Tuning a minibinder against interleukin-1 receptor antagonist

The target is interleukin-1 receptor antagonist protein from birds (Neognathae): MEAESIALCHTPTPQTTVFQYRIWDVNQKSLYLRNDQLVAGHLQGTNAALEEKVFWVPNRAFELARLPVILGIQNGTRCLASPPASQPTLQLQDADIRELPRAGTASAAFTFYRSYKDGLWRFESAANPGWFLCTSARGHQPLGLSQHPDDTHLLDFYFQLC

The starting binder is a 64-residue minibinder: NKMKEILETLLKILEQPNVKESTKDIIHFFLAVYFPDFKQPTKDEELEKLKEFVRNAIEKIENQ

Co-folded model of the target and the binder:
């Protein structure tokens, strides 16, 4: 009786749209955790199991044409953040990826705009315009932020569903 | 219905030969924003599942 009544009356719409993607840079470096930081490097053999998948949700509080997302690891329980600063840094903060969009524009530090360049993706900090997620051209260095690509800062990523 | 028109356009795009990965990803993002019940397909089934979802969404609007 109860199950049939619920199905006939209306079930609440599910609110979860967390997506799981792989991310790697143009030099084929993957992300993994080392000393509580995301690091980009080549993962060989059994170390491939260390790869962090990236979780994302759209952030509807921001201009949708710019593809605003919140990015996290570990099922979206730790999210990438770039608080406003003249020299911003990338942080991992404990936060529920599903809850952050509900803060509206106050979630700017957790928001990144996705953009295309030559078939690849860049991730621009919404709180720090002109600063993008980057990997180092050197192996096994922390994921960071940079304003410009150069021979040591790689701003382009492959970002694909798993 | 404005949503129906958008969905019909997305379906036409998805039905073209050789749909670009970036195009599928933008459509994925749109569906993620507007359809709470949209679930991530596997990579191997991505194109067919996107088409199926969009067709079903159009049909639901037509049956309102």
């Amino acid at each position: 009786m109860e199950a049939e009544s619920i199905a006939l009356c209306h079930t609440p719409t599910p609110q979860t749209t967390v997506f799981q993607y792989r991310i790697w840079d143009v030099n084929q470096k993957s992300l993994y955790l080392r000393n509580d930081q995301l690091v980009a490097g080549h993962l060989q053999g059994t170390n491939a199991a260390l790869e962090e998948k990236v979780f994302w949700v759209p952030n509807r509080a921001f201009e949708l044409a710019r593809l605003p997302v919140i990015l996290g690891i570990q099922n979206g329980t730790r999210c990438l953040a770039s608080p406003p600063a003249s020299q911003p840094t990338l942080q991992l903060q404990d936060a529920d990826i599903r809850e952050l969009p509900r803060a509206g524009t106050a979630s700017a530090a957790f928001t990144f705009y996705r953009s295309y360049k030559d078939g690849l993706w860049r991730f621009e900090s919404a709180a720090n315009p002109g600063w993008f997620l980057c990997t180092s051209a050197r192996g096994h260095q922390p994921l960071g932020l940079s304003q410009h690509p150069d021979d040591t800062h790689l701003l382009d990523f492959y970002f694909q569903l798993c | 219905n404005k949503m129906k028109e958008i969905l019909e356009t997305l379906l036409k795009i998805l039905e073209q030969p050789n749909v670009k990965e970036s195009t599928k990803d933008i459509i994925h993002f749109f569906l993620a924003v507007y359809f709470p019940d949209f679930k991530q397909p596997t990579k191997d089934e991505e194109l067919e599942k996107l088409k199926e979802f969009v067709r079903n969404a159009i049909e639901k609007i037509e049956n309102q």

The site is a largely hydrophobic surface built from the target's Phe19, Tyr21, Trp56, Pro58, Leu67, Pro68 and Val69, along with Tyr116, Trp121 and the positively charged Arg60 and Arg114. The binder lays its second helix across it, using Ser22, Asp25, His28, Phe29, Ala32 and Val33. The following loop reaches the target's Phe19 and, with the third helix, meets Leu161 near the target's C-terminus.

All the structures here, and every gain, loss or tie, are computed rather than measured. Each round alters the running best, which at first is the starting design.

Round 1. Tryptophan in place of Lys43, in the binder's third helix, is predicted to weaken binding sharply. The lysine rests against the target's Leu161, whereas the variant cannot be placed on the target with confidence. A rigid indole may be too bulky for a space that suits a flexible chain.

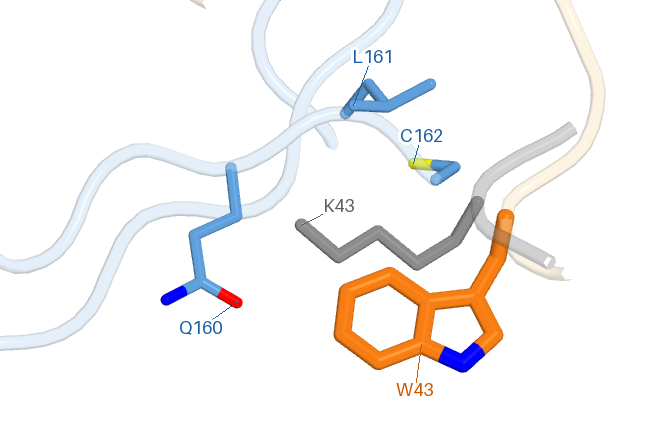
Tryptophan (orange) in place of Lys43 (gray), with the target's Gln160, Leu161 and Cys162 in blue. The close-ups each come from a single predicted structure, whose polar contacts are dashed; some don't hold up in repeat predictions, and the text doesn't count them.

Round 2. Tyrosine in place of Phe35, in the loop, and alanine in place of Lys43 leave predicted binding about level. Position 35 has no stable target contact with either ring. Ala43 only grazes the target's Leu161, and the binder's His28 loses its packing against the target's Tyr21 and Trp56. Position 43 seems to accept a small residue more readily than a large one, but neither change is kept.

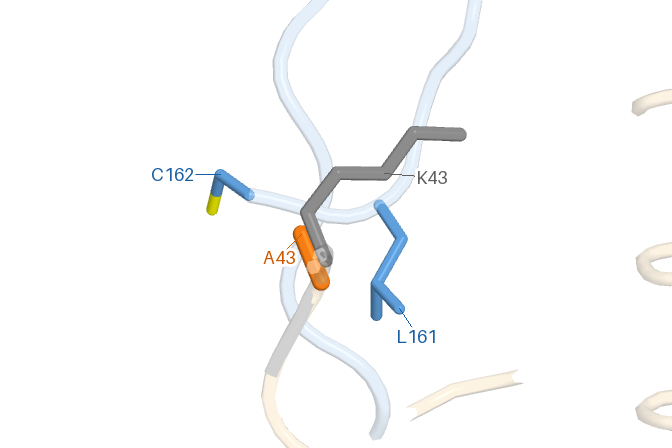
Alanine in place of Lys43, with the target's Leu161 and Cys162.

Round 3. Aspartate in place of both Phe29 and Phe38 gives a far poorer predicted binder. Phe29 had been lying against the target's Trp56, Pro58, Leu67, Pro68 and Val69, and Phe38 against its Phe19; now no reliable pose emerges. Burying charges on such oily surfaces is probably costly, though the blame cannot be divided between the changes.

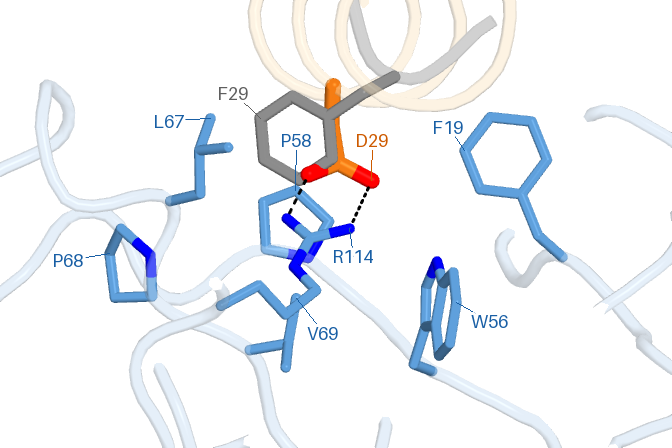
Aspartate in place of Phe29, with target residues including Trp56, Pro58 and Leu67.

Round 4. With isoleucine in place of Phe29 and glutamate in place of Gln40, expected affinity is essentially unchanged. The binder shifts, and Ile29 meets the target's Trp56, Leu67, Arg114 and Trp121. Glu40 preserves the glutamine's contacts, including a hydrogen bond to the backbone of the target's Gln20. New packing elsewhere may offset the loss of the binder's Asp25 bonds to the target's Tyr21 and Arg114. The running best stays as it is.

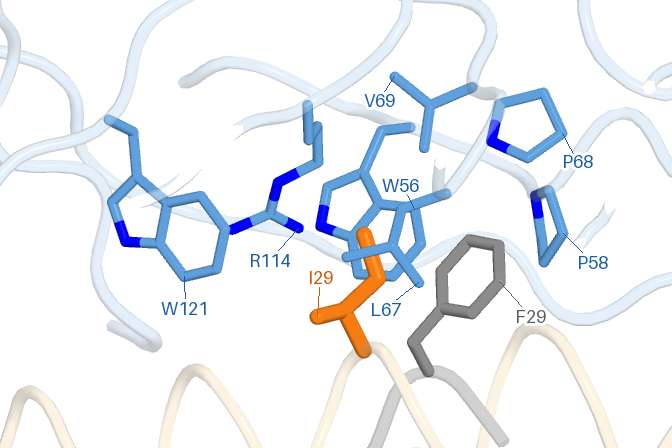
Isoleucine in place of Phe29, with the target's Trp56, Leu67, Arg114 and Trp121.

Round 5. Methionine in place of Phe29 makes no real difference to predicted binding and is not kept. The pose moves, bringing the flexible side chain against the target's Tyr21, Trp56, Arg114, Trp121 and Phe159. The binder's Tyr34 picks up the target's Leu64 and Ala65, while Asp25 of the binder loses its contacts. This patch appears to accept several hydrophobic shapes by trading one set of interactions for another.

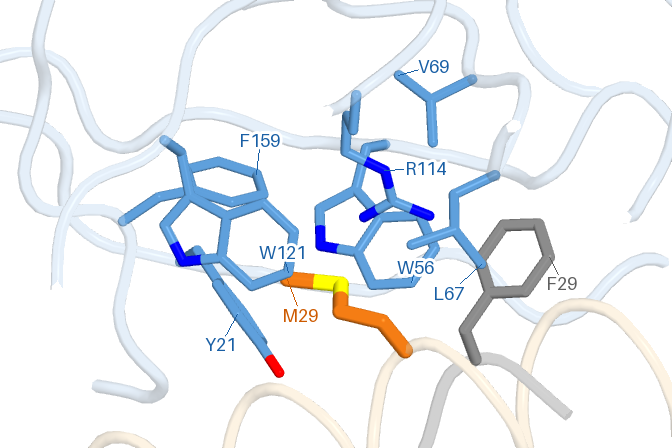
Methionine in place of Phe29, with the target's Tyr21, Trp56, Trp121 and Phe159.

Round 6. Tyrosine in place of His28 and histidine in place of Pro36 come out about even in the prediction, so the starting design stands. In a shifted pose, Tyr28 gives up the histidine's hold on the target's Phe19, Tyr21 and Trp56. In the loop, His36 exchanges the proline's contact with the target's Thr13 for backbone hydrogen bonds with its Gln15, Thr16 and Thr17. The loss and the gain may cancel.

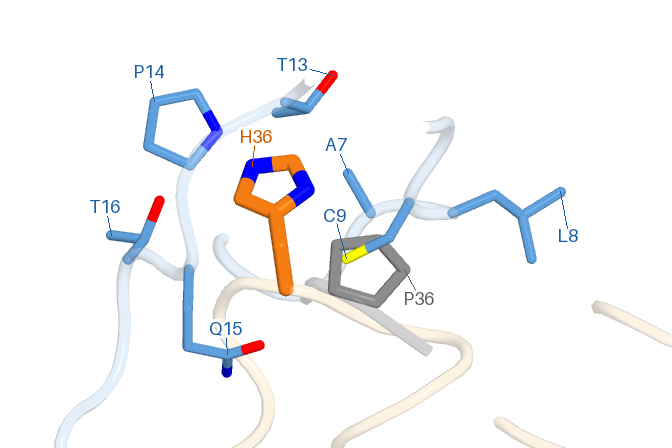
Histidine in place of Pro36, with target residues including Thr13, Gln15 and Thr16.

Round 7. Tyrosine in place of Ile26, on the second helix, together with glutamine in place of Phe35 is expected to reduce affinity greatly. Tyr26 settles against the target's Leu67, which the isoleucine only brushed, and position 35 still has no lasting partner. The binder loses the Asp25 hydrogen bond to the target's Tyr21, as well as some His28 packing. Similar losses were tolerated earlier, so the contacts do not explain a drop this large.

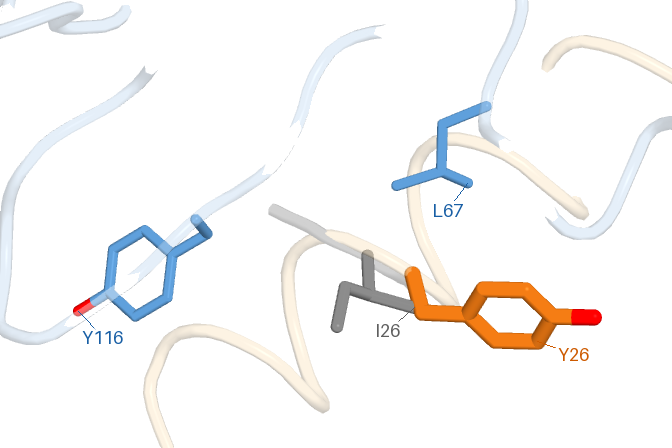
Tyrosine in place of Ile26, with the target's Leu67 and Tyr116.

Round 8. Tyrosine in place of Phe29 together with aspartate in place of Pro36 is predicted to strengthen binding. Tyr29 retains the phenylalanine's packing and adds a hydrogen bond to the backbone of the target's Pro68. Where the proline touched the target's Thr13, Asp36 forms a salt bridge with its Arg60. Either new polar contact could account for the gain, and both changes enter the running best.

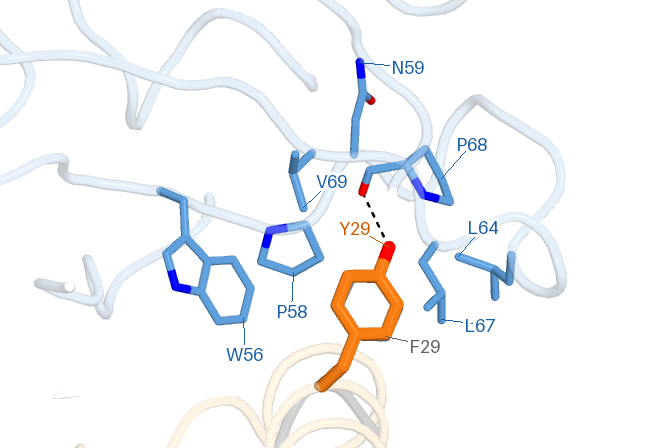
Tyrosine in place of Phe29, with the target's Trp56, Pro58, Leu67 and Pro68.

Round 9. Leucine in place of the new Asp36 comes out far behind in the prediction. The salt bridge to the target's Arg60 disappears, and the binder moves so that Leu36 lies against the target's Tyr21, Trp56, Arg114 and Phe159. The binder's His28 and Ala32 lose contacts in that same area, suggesting that a hydrophobic loop residue competes with the helix for its patch.

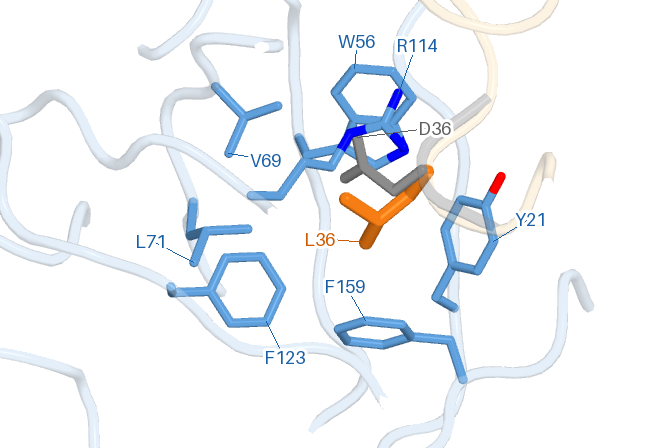
Leucine in place of Asp36, with the target's Tyr21, Trp56, Arg114 and Phe159.

Round 10. A variant with phenylalanine in place of Tyr29 and lysine in place of Val33 is predicted to bind much worse, and its position on the target becomes uncertain. Val33 had been nestled against the target's Pro58, Arg60 and Leu64. Since the starting design manages with Phe29, the likelier culprit is a long, positive side chain beside that arginine, although the lysine is not tested alone.

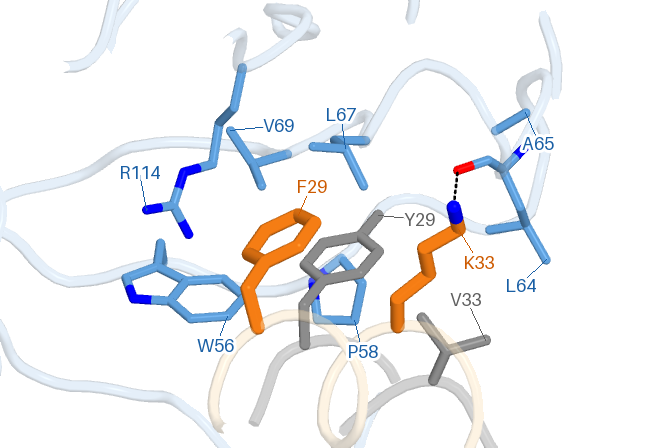
Phenylalanine in place of Tyr29 and lysine in place of Val33, with the target's Trp56, Pro58, Leu64 and Leu67.

Round 11. Lysine in place of Phe38 and threonine in place of Lys39 are expected to reduce affinity steeply. In the running best, Phe38 covers the target's Phe19 and makes a backbone hydrogen bond to its Thr17, which Lys39 hardly reaches. The variant has no dependable pose. As in round 3, swapping this aromatic ring for a charge is a plausible cause, but again it comes with another change.

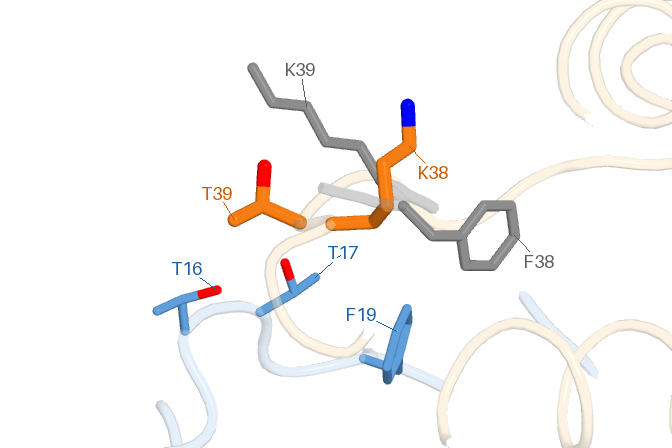
Lysine in place of Phe38 and threonine in place of Lys39, with the target's Thr16, Thr17 and Phe19.

Round 12. Glutamate in place of Lys60, in the binder's third helix, is neutral for predicted binding. Neither side chain holds a consistent contact with the target, which is probably why reversing the charge matters so little. The running best keeps its lysine.

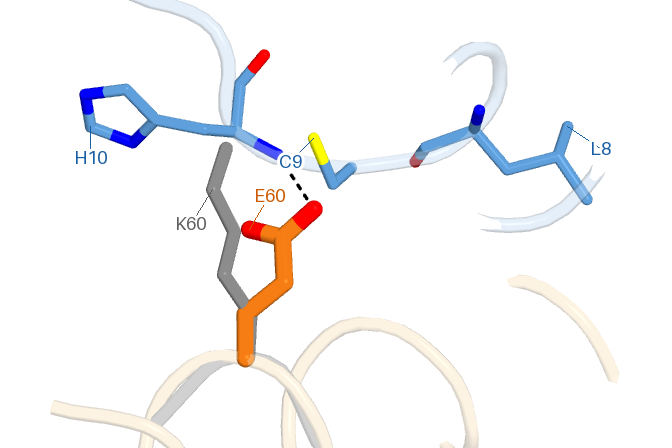
Glutamate in place of Lys60, with the target's Leu8, Cys9 and His10.

Round 13. Threonine in place of Gln40 and isoleucine in place of Thr42, both in the loop, make a much poorer predicted binder. Gln40 had been touching the target's Phe19 and Leu161 and hydrogen bonding to the backbone of its Gln20, while Thr42 only skimmed Leu161. No convincing complex remains. Threonine may be too short for a job that glutamate could do in round 4, though Ile42 may also contribute.

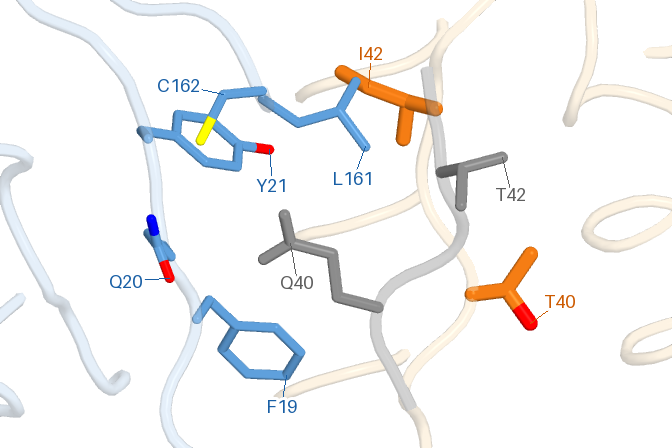
Threonine in place of Gln40 and isoleucine in place of Thr42, with the target's Phe19, Gln20 and Leu161.

Round 14. Asparagine in place of Asp25 and glutamate in place of Lys60 are expected to enhance affinity, and both are carried forward. The aspartate's salt bridge with the target's Arg114 becomes a hydrogen bond. Asn25 stays against the target's Trp121 and bonds to the backbone of its Phe159 instead of to Tyr21. The binder's Ser22 also gains a hydrogen bond to the target's Tyr116. Because Glu60 alone was neutral, Asn25 probably deserves the credit: its amide can donate a hydrogen bond, which a charged aspartate cannot.

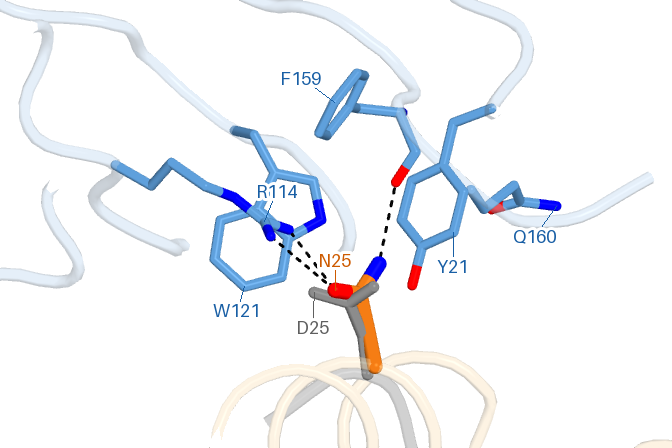
Asparagine in place of Asp25, with the target's Tyr21, Arg114, Trp121 and Phe159.

Round 15. Valine in place of Ser22, early in the second helix, comes out ahead in the prediction and joins the running best. It gives up the serine's hydrogen bond to the target's Tyr116, but still leans on that ring and now reaches the target's Trp121 too. These aromatic neighbours seem better served by a small hydrophobic group than by a hydroxyl.

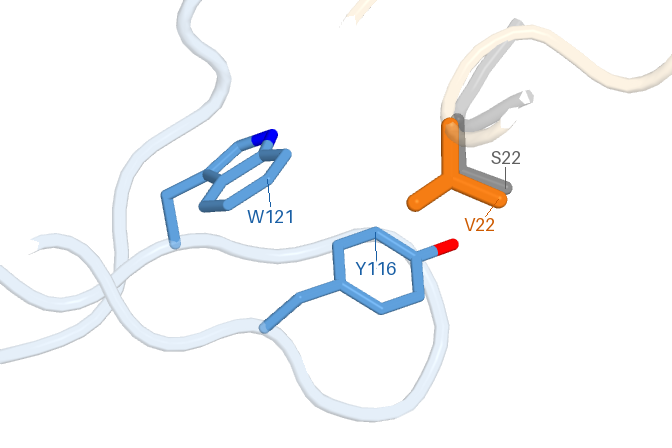
Valine in place of Ser22, with the target's Tyr116 and Trp121.

Round 16. Glutamine in place of Glu21 and methionine in place of Asn25 are predicted to weaken binding. Position 21 loses only a glancing contact with the target's Gln160. Met25 fits against the target's Tyr21, Trp121 and Phe159, but lacks the asparagine's hydrogen bonds to Arg114 and the Phe159 backbone. Extra packing may not repay those bonds, though the paired changes leave this uncertain.

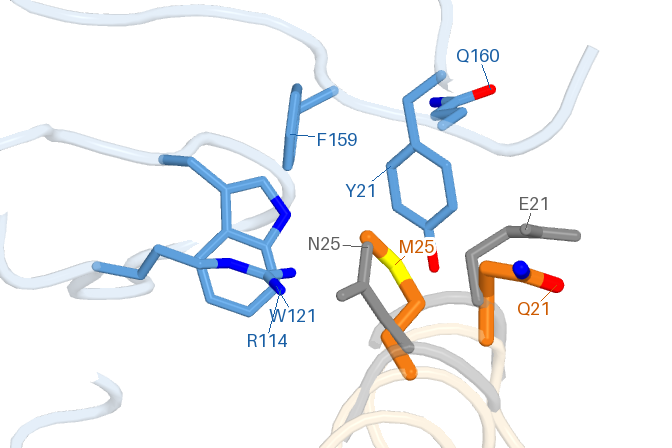
Methionine in place of Asn25 and glutamine in place of Glu21, with the target's Arg114, Trp121, Phe159 and Gln160.

Round 17. With tyrosine in place of Phe38, the design is predicted to bind worse. The ring still sits on the target's Phe19, and a backbone hydrogen bond to its Thr17, lost in round 15, returns. However, the binder's His28 lets go of the target's Tyr21 and Trp56 and picks up Leu161. The cost of the added hydroxyl may therefore be indirect, through a less favorable seating of the helix.

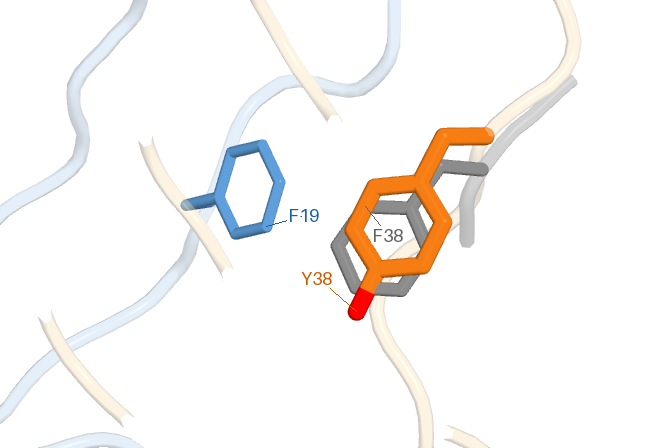
Tyrosine in place of Phe38, with the target's Phe19.

Round 18. Valine in place of Pro41, in the loop, and leucine in place of Glu46, in the third helix, fall far behind in the prediction. Glu46 had been resting on the target's Leu161, with Pro41 just in reach of it, and the variant finds no trustworthy placement. Losing proline's rigidity could loosen the loop, or leucine could fit badly; this round cannot separate the two.

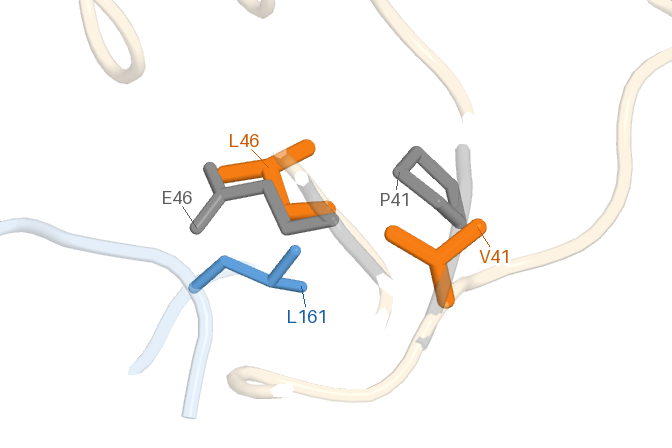
Leucine in place of Glu46 and valine in place of Pro41, with the target's Leu161.

The overall best is the design from round 15, a far better predicted binder than the start. It carries Val22, Asn25, Tyr29, Asp36 and Glu60, and its interface is modelled with confidence.

Its sequence is: NKMKEILETLLKILEQPNVKEVTKNIIHYFLAVYFDDFKQPTKDEELEKLKEFVRNAIEEIENQ

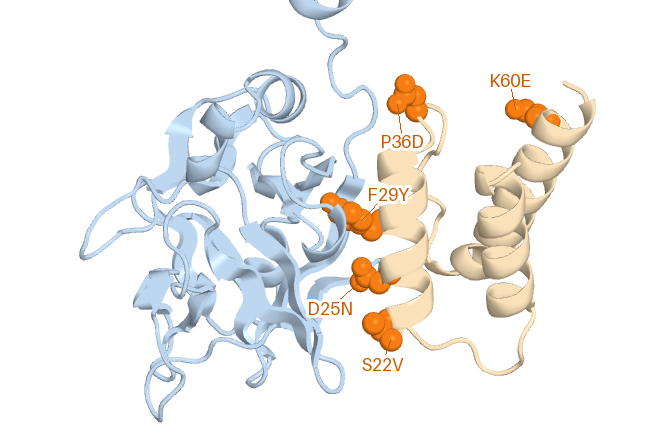
The final complex, with the target in pale blue, the binder in pale orange and the side chains that differ from the start as orange spheres.

What does this target want from a binder? The predictions favor a helix that covers its hydrophobic surface while offering hydrogen bonds to its exposed backbone. That means a small hydrophobic residue at binder position 22, against the target's Tyr116 and Trp121, and a neutral amide at 25, between its Arg114 and Phe159. Position 29 tolerates several hydrophobic side chains, and the best design uses a tyrosine that also bonds to the target's Pro68 backbone. The binder's His28 and the compact Ala32 and Val33 complete this face.

Beyond the helix, the predictions favor phenylalanine at 38 against the target's Phe19, a side chain of glutamine's length at 40, and keeping the binder's Pro41, Lys43 and Glu46 around the target's Leu161. Asp36 is less certain, since its salt bridge is not among the final contacts, and position 60 seems indifferent to a charge reversal. The changes to avoid are tryptophan at 43, leucine at 36 and tyrosine at 38, and, on the evidence of paired changes, methionine at 25 and charged residues at 29, 33 or 38.